The target is the siderophore-interacting protein C-terminal domain-containing protein from Actinomycetes: MGSQHRNPCRYVLIAGDEYDLPAIRRLLGGLPEDTYGQVFVEILTERVQESLPAPERVAVTWLVRSRRASRIPLLPFADRGEPLAAALAGWATEWLAGADEQSAEHPLMWIGVAESAHVAAVQDLLLGPVYDQVRSLDDALDDRFG

The starting binder is an antibody Fv, numbered sequentially along each chain: VH: DVQLQESGPSLVKPSQTLSLTCSVTGDPGRSLISSWIRKFPGNRLEYMGYVMRNGSTHYNPSLKSRISITRDTSKNQYYLDLNSVTTEDTATYYCANYGLLYWGQGTLVTVSA VL: DIVLTQSPATLSVTPGNSVSLSCRASQSVSNFLHWYQQKSHESPRLLIKFIPLRESGIPSRFSGSGSGTDFTLSINSVETEDFGMYFCQQIFDSGYTFGGGTKLEIK

Computed backbone of the complex, before any changes:
Amino acid sequence: MGSQHRNPCRYVLIAGDEYDLPAIRRLLGGLPEDTYGQVFVEILTERVQESLPAPERVAVTWLVRSRRASRIPLLPFADRGEPLAAALAGWATEWLAGADEQSAEHPLMWIGVAESAHVAAVQDLLLGPVYDQVRSLDDALDDRFG
Amino acid sequence: DVQLQESGPSLVKPSQTLSLTCSVTGDPGRSLISSWIRKFPGNRLEYMGYVMRNGSTHYNPSLKSRISITRDTSKNQYYLDLNSVTTEDTATYYCANYGLLYWGQGTLVTVSA
Amino acid sequence: DIVLTQSPATLSVTPGNSVSLSCRASQSVSNFLHWYQQKSHESPRLLIKFIPLRESGIPSRFSGSGSGTDFTLSINSVETEDFGMYFCQQIFDSGYTFGGGTKLEIK
Repeated sequence: MGSQHRNPCRYVLIAGDEYDLPAIRRLLGGLPEDTYGQVFVEILTERVQESLPAPERVAVTWLVRSRRASRIPLLPFADRGEPLAAALAGWATEWLAGADEQSAEHPLMWIGVAESAHVAAVQDLLLGPVYDQVRSLDDALDDRFG
Repeated sequence: DVQLQESGPSLVKPSQTLSLTCSVTGDPGRSLISSWIRKFPGNRLEYMGYVMRNGSTHYNPSLKSRISITRDTSKNQYYLDLNSVTTEDTATYYCANYGLLYWGQGTLVTVSA
Repeated sequence: DIVLTQSPATLSVTPGNSVSLSCRASQSVSNFLHWYQQKSHESPRLLIKFIPLRESGIPSRFSGSGSGTDFTLSINSVETEDFGMYFCQQIFDSGYTFGGGTKLEIK
């Protein structure tokens, strides 16, 4: 009876790096159990990886920067934000180009790593005129639980 | 709708500083990257650099000692300064934002004695 | 730096025919590759972003394909309004490098 009849499921997209983990944990813990979507977390090494309080239908993908660089000796590993930007661009390609009919409602988004130009470039194109009305996930959560 | 417009001198003498302004209207403050691009005679495009909303900058290495990109959020403007210009800096200069989705009209700057 | 090589430099086409424009990167840029059109006396216009995504308002006769190092812009049934310069751009790294361009002209 409770909250399930108040709100329709929304797709969420949460993206950040290891410095965003406190915020990501708080956001995930506040999500309704029927929430579905994707979390991307960029971390330097697997040691930072942790169990997140994500709803069952929310997939969590860890992007390890040092693993990407360690396969090419003497080259710097991936720059901060590069793996995350690639994941977001890949996600956008699948979300926007397929027969998947999600064009009527945009996902609720929270994207950290504000200082990364790699991520900012993808955000600019994801949040451009096509997505001008994307609400922050924080605002949406406040409306639902407020 | 987002609109950008370049303004500044159309003629600059060698060794001087080229200073341009990009004025932005219709943007609700969502653009994260504000860019400058130039087109040389012969239709070659060169990405010059950007300033982010948080103030961080990146410059094309070929220009790094001569270029400065800054912004004034209260005026919805950002700026290009290119020091010590030569005739090789003659080009049409564009500002652009939203991942180069929106472009200004471009302004031709001639560097000539 | 990542170098983008566009070919051919000039492509002559009779309206109604289809063409393909090539962009090759000196190293992988994943799908961080954009295509722009620039007509005389106009600013560049974004056609394809994060290949193969078409920008809103771009006619469906334009399509992008490829990944990694080899990319193609295809124009099915070229119209007279399509003549002009075409540029690819990578945003994989902060160089944001453009290709040298392909001129599409009537013939």

The site centers on a target helix running from Ala117 to Leu126. The heavy chain covers its Ala120 and Asp124 side and the loop beyond, while the light chain bridges from Leu125 to a neighboring helix carrying Ala89 and Thr93. All the structures and binding effects we discuss come from prediction, not from experiment.

## Round 1: CDR-L1

We begin with light-chain Asn31His, and predicted affinity decreases. The asparagine donates or accepts a hydrogen bond at target Thr93, whereas histidine finds no lasting partner. Losing that bond with nothing in return probably explains the cost in this setting.

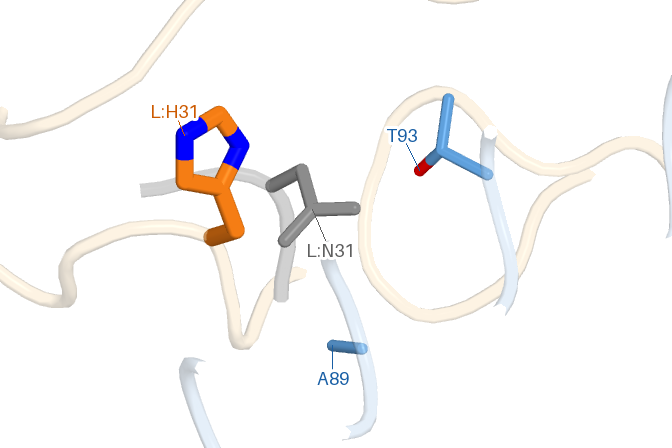
Light-chain Asn31His near target Ala89 and Thr93, with the old side chain gray, the new one orange and target residues blue. The close-ups each come from a single predicted structure, whose polar contacts are dashed; some don't hold up in repeat predictions, and the text doesn't count them.

## Round 2: CDR-H3

Heavy-chain Tyr98His is computed to be unfavorable. Tyrosine rests against target Gly128, where the absence of a side chain lets a ring approach the backbone. The smaller histidine only grazes Asp124 and Leu125, and light-chain Leu53 loses target Ala97. Reduced packing is the likely cause.

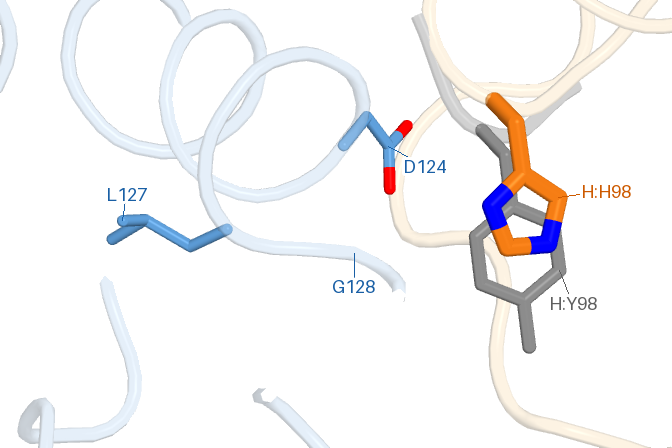
Heavy-chain Tyr98His with target Asp124, Leu127 and Gly128.

## Round 3: Both chains

Heavy-chain Arg30Met/Ile33Glu with light-chain Ser56Arg/Tyr96Phe is predicted to be strongly deleterious. The model cannot place this variant reliably. Of the original residues, only Ile33 is firmly engaged, touching target Ala120 and Ala121 and bonding to Asp124 through its backbone. A glutamate between alanines and an aspartate looks ill suited, although this round cannot isolate it.

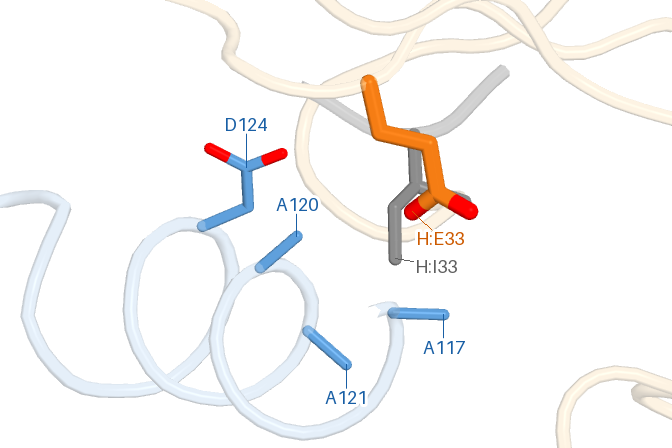
Heavy-chain Ile33Glu with target Ala117, Ala120, Ala121 and Asp124.

## Round 4: CDR-H1

Heavy-chain Ser31Asn is predicted to be neutral. Both small polar residues merely brush target Asp124, so there seems little to gain or lose. We keep the serine.

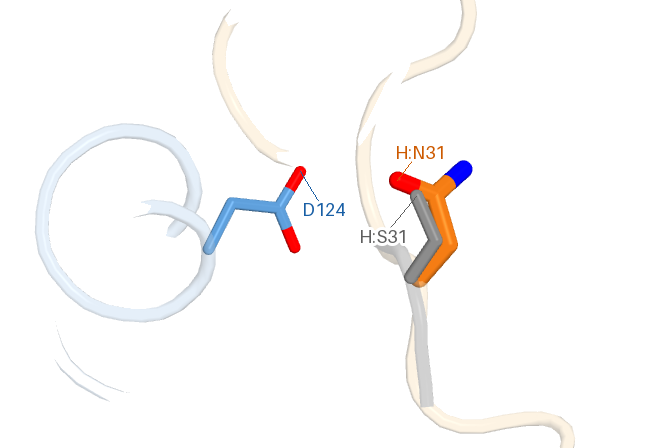
Heavy-chain Ser31Asn beside target Asp124.

## Round 5: CDR-H3

With heavy-chain Gly99Lys, predicted affinity decreases sharply. Glycine lies just within reach of target Asp124 and Leu125, and the lysine variant yields no dependable complex. A positive charge near an aspartate might sound attractive, but there is probably too little room for so long a side chain.

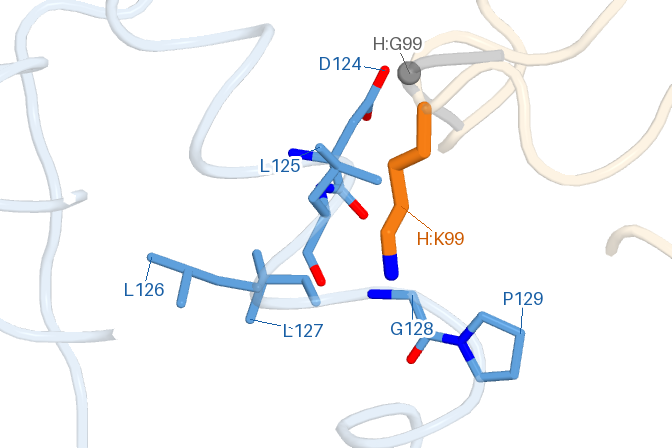
Heavy-chain Gly99Lys laid onto the earlier design's pose, with target Asp124 through Pro129.

## Round 6: Both chains

For heavy-chain Arg30Asn/Tyr98Arg/Tyr102Phe with light-chain Leu53Val, the predicted effect is neutral. Asn30 hydrogen-bonds to target Asp132, which the old arginine only skimmed. Arg98 trades contact with Gly128 for a salt bridge to Asp132 and a bond to the Asp124 backbone.

Meanwhile, Phe102 loses target Pro129, and the shorter Val53 gives up Leu96 and Ala97, keeping Thr93 and adding Leu126. Polar gains may be offsetting lost packing. The starting design remains the baseline.

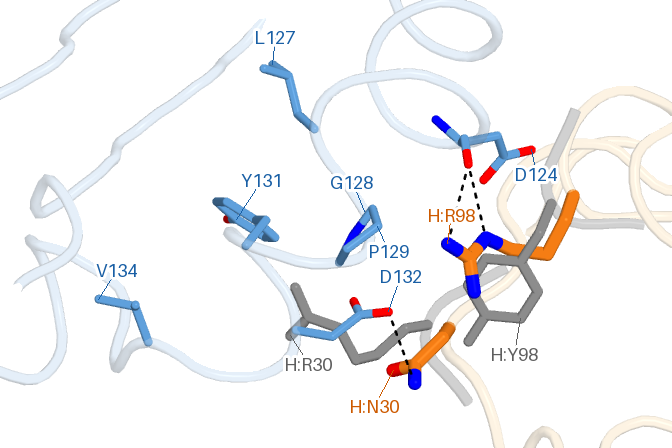
Heavy-chain Tyr98Arg and Arg30Asn with target Asp124, Gly128, Asp132 and their neighbors.

## Round 7: CDR-L1

With light-chain Phe32Leu, predicted affinity increases. Phenylalanine touches target Ala86 and Ala89, while leucine keeps only Ala89. However, neighboring light-chain Asn31 now lies against Ala89 and bonds to its backbone, and heavy-chain Val2 reaches target Pro129. The smaller hydrophobic residue may let the loop settle better on the helix. This becomes the baseline.

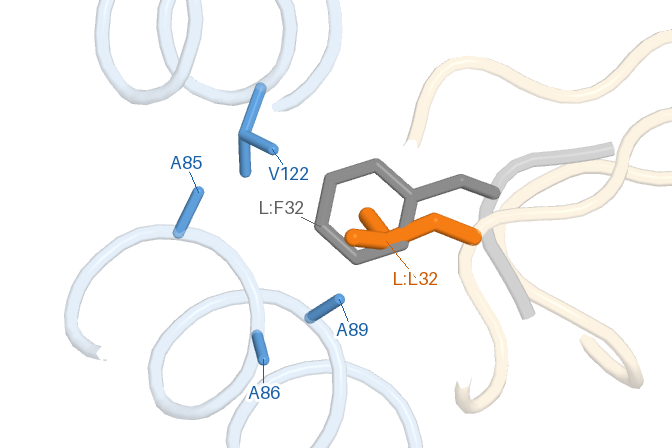
Light-chain Phe32Leu with target Ala85, Ala86, Ala89 and Val122.

## Round 8: CDR-H3

The predicted effect of heavy-chain Tyr98Phe is negative. Without the hydroxyl, the ring still meets target Asp124 and Gly128 but loses Pro129, as does heavy-chain Val2. A new backbone bond from heavy-chain Gly99 to Asp124 apparently cannot compensate. Reaching along this target loop seems to matter more than simply being aromatic.

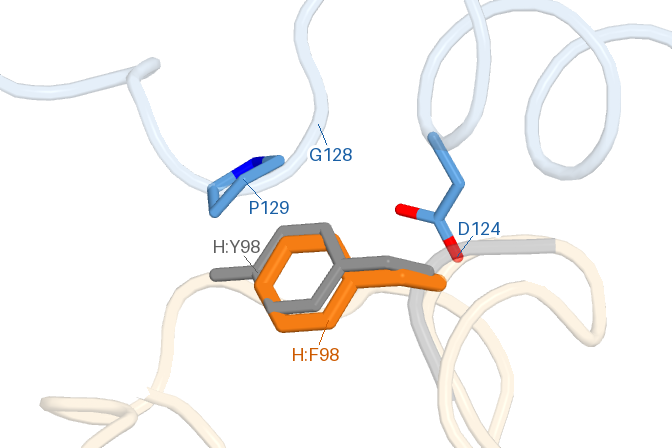
Heavy-chain Tyr98Phe with target Asp124, Gly128 and Pro129.

## Round 9: CDR-L1

Light-chain Asn31His returns, now beside Leu32, and is predicted to be neutral. Asparagine's packing and backbone bond at target Ala89 give way to histidine resting on Thr93. Unlike in round 1, the ring finds a partner, which suggests that its value depends on its surroundings. The baseline keeps Asn31.

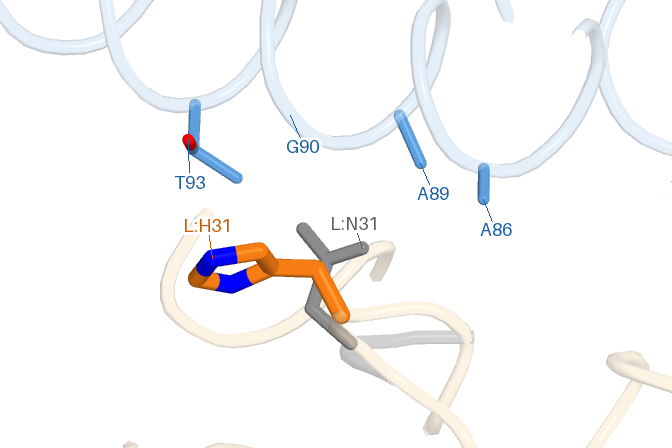
Light-chain Asn31His with target Ala86, Ala89, Gly90 and Thr93.

## Round 10: Both chains

Heavy-chain Tyr50Met/Gly99Leu with light-chain Asp93Gly/Tyr96Pro is predicted to be severely damaging. No trustworthy arrangement emerges. In the baseline, Tyr50 covers target Ala117, while the other three make only glancing contact along the same helix. Bulk at position 99 is a suspect, as in round 5, but removing the tyrosines or putting proline into CDR-L3 could also contribute.

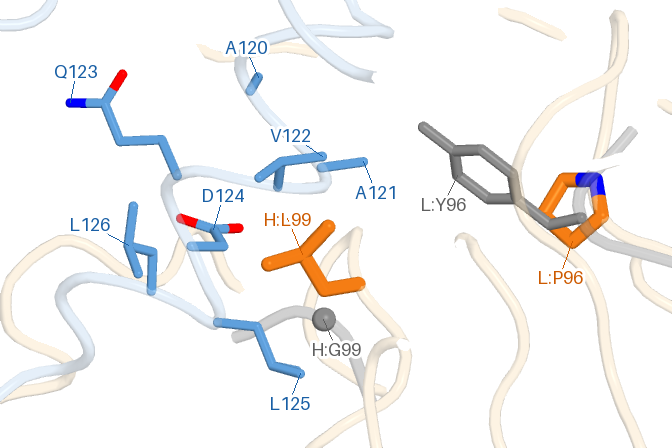
Heavy-chain Gly99Leu and light-chain Tyr96Pro laid onto the earlier design's pose, with target Ala120 through Leu126.

## Round 11: The light-chain loops

Light-chain Asn31His/Pro52Val/Phe92Tyr/Ser94Thr is computed to be favorable. His31 gives up the asparagine's backbone bond but spreads across target Ala89, Gly90 and Thr93. Tyr92 retains the backbone bond to His118 and adds contact with Arg71, whose flat charged group suits an aromatic ring. Val52 touches Thr93 as proline did, and Thr94 stays peripheral, near Ala117 and His118.

Light-chain Lys49 also gains a hydrogen bond to the target's Leu125 backbone. No single mutation can take the credit, and all four enter the baseline.

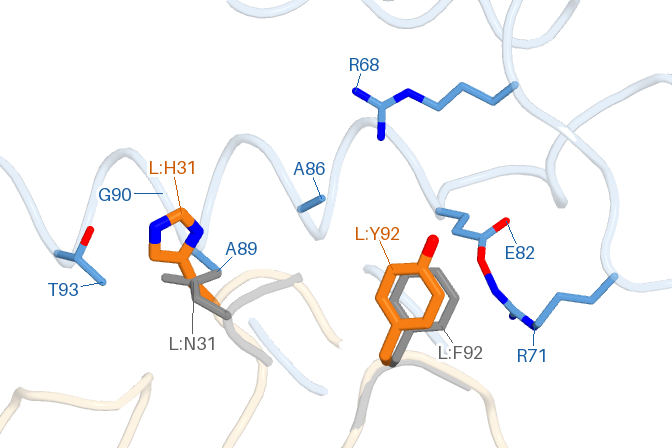
Light-chain Asn31His and Phe92Tyr with target Arg71, Ala89, Gly90, Thr93 and nearby residues.

## Round 12: Both chains

With heavy-chain Arg30Gly/Tyr98His and light-chain Tyr92Ile/Asp93Ser, predicted affinity decreases. The binder shifts, and His98 leaves target Gly128 and Pro129 for Ala117, Ala120, Ala121 and Asp124. Gly30 loses the arginine's contacts with Pro129 and Tyr131, and heavy-chain Val2 and Pro28 also release Pro129. Neither Ile92 nor Ser93 holds target Arg71. New contacts in the middle apparently fail to repay losses at both edges.

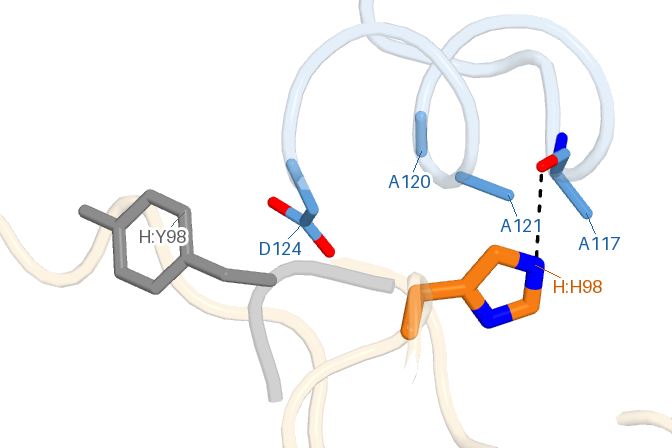
Heavy-chain Tyr98His, with the old binder laid onto the new pose, beside target Ala117, Ala120, Ala121 and Asp124.

## Round 13: Both chains

For heavy-chain Leu32Asn/Tyr50Ile/Gly99Asp with light-chain Tyr96Phe, the predicted effect is strongly negative. The complex is too uncertain to show new contacts. The mutations remove a leucine lying across target Ala120, Gln123 and Asp124, a ring over Ala117, and the hydroxyl of Tyr96, which presumably makes that residue's bond to the Ala117 backbone. They also put an acid near Asp124. Any of these could matter.

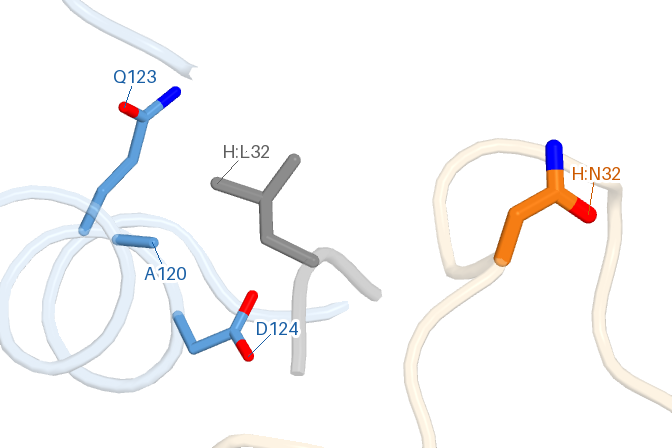
Heavy-chain Leu32Asn laid onto the earlier design's pose, with target Ala120, Gln123 and Asp124.

## Round 14: CDR-L3

Light-chain Asp93Ser alone is predicted to be tolerated, with no clear gain. Serine loses target Arg71 and only skims His118, and light-chain Tyr96 loses its bond to Ala117. In exchange, light-chain Thr94 meets His118 and heavy-chain Arg30 bonds to the Gly128 backbone. The aspartate stays, but seems dispensable and is unlikely to explain round 12 by itself.

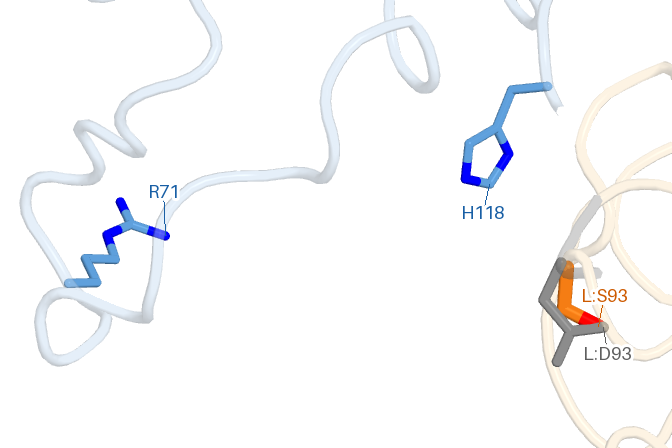
Light-chain Asp93Ser with target Arg71 and His118.

## Round 15: CDR-H3

Heavy-chain Gly99Ala leaves predicted affinity essentially unchanged. Alanine nestles against target Ala121 and Leu125 and makes a backbone bond to Asp124, all closer engagement than glycine has, while heavy-chain Arg30 loses Pro129. The space evidently admits a methyl group, though probably little more. We keep the glycine.

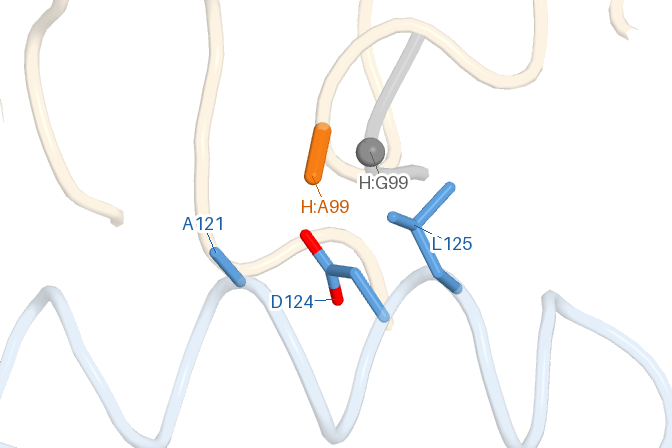
Heavy-chain Gly99Ala with target Ala121, Asp124 and Leu125.

## Round 16: CDR-L1

Light-chain Ser30Tyr is predicted to be neutral. The ring settles on target Ala86, which serine scarcely reaches, but covering one alanine at the rim seems to add little. The baseline stands.

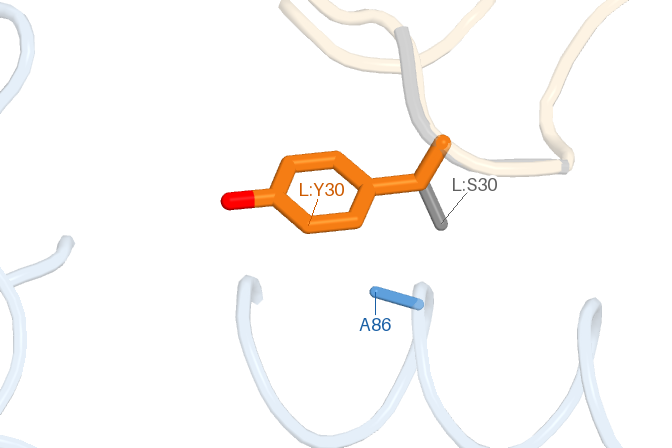
Light-chain Ser30Tyr beside target Ala86.

## What the predictions favor

The best design comes from round 11 and carries light-chain Asn31His/Phe32Leu/Pro52Val/Phe92Tyr/Ser94Thr, with the heavy chain unchanged. Its predicted affinity exceeds that of the start, and the modelled interface is moderately confident.

Here is its sequence: VH: DVQLQESGPSLVKPSQTLSLTCSVTGDPGRSLISSWIRKFPGNRLEYMGYVMRNGSTHYNPSLKSRISITRDTSKNQYYLDLNSVTTEDTATYYCANYGLLYWGQGTLVTVSA VL: DIVLTQSPATLSVTPGNSVSLSCRASQSVSHLLHWYQQKSHESPRLLIKFIVLRESGIPSRFSGSGSGTDFTLSINSVETEDFGMYFCQQIYDTGYTFGGGTKLEIK

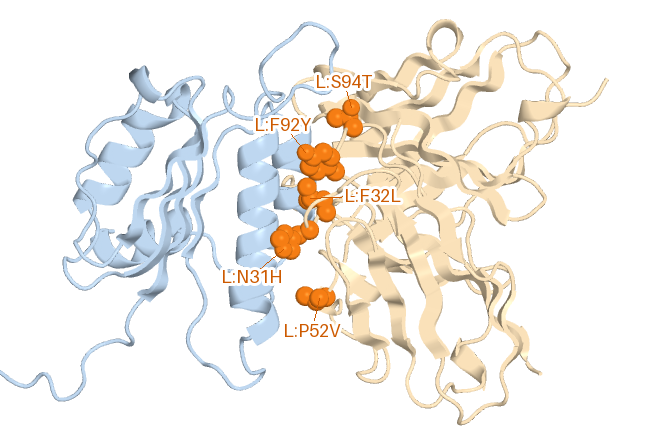
The final complex, with the target pale blue, the binder pale orange and side chains that differ from the start as orange spheres.

In these predictions, the target favors close nonpolar packing supported by backbone hydrogen bonds. On the central helix, heavy-chain Leu32 and Ile33 cover Ala120 and bond to Asp124, Tyr50 and Met52 cover Ala117, and light-chain His34, Lys49 and Phe50 surround Leu125. None is tested alone, so their importance is inferred mainly from contacts.

Against the Ala89 helix, light-chain position 32 prefers leucine to phenylalanine, while histidine at 31 fits only with suitable neighbors. At the edges, the predictions favor heavy-chain Tyr98 over histidine or phenylalanine beside Gly128 and Pro129, and support keeping light-chain Tyr92 near Arg71 as part of its set.

They argue for glycine or alanine at heavy-chain position 99, and against bulk or charge there. Be wary, too, of polar replacements for heavy-chain Leu32 and Ile33 and of removing light-chain Tyr96, although those warnings come only from combined mutations.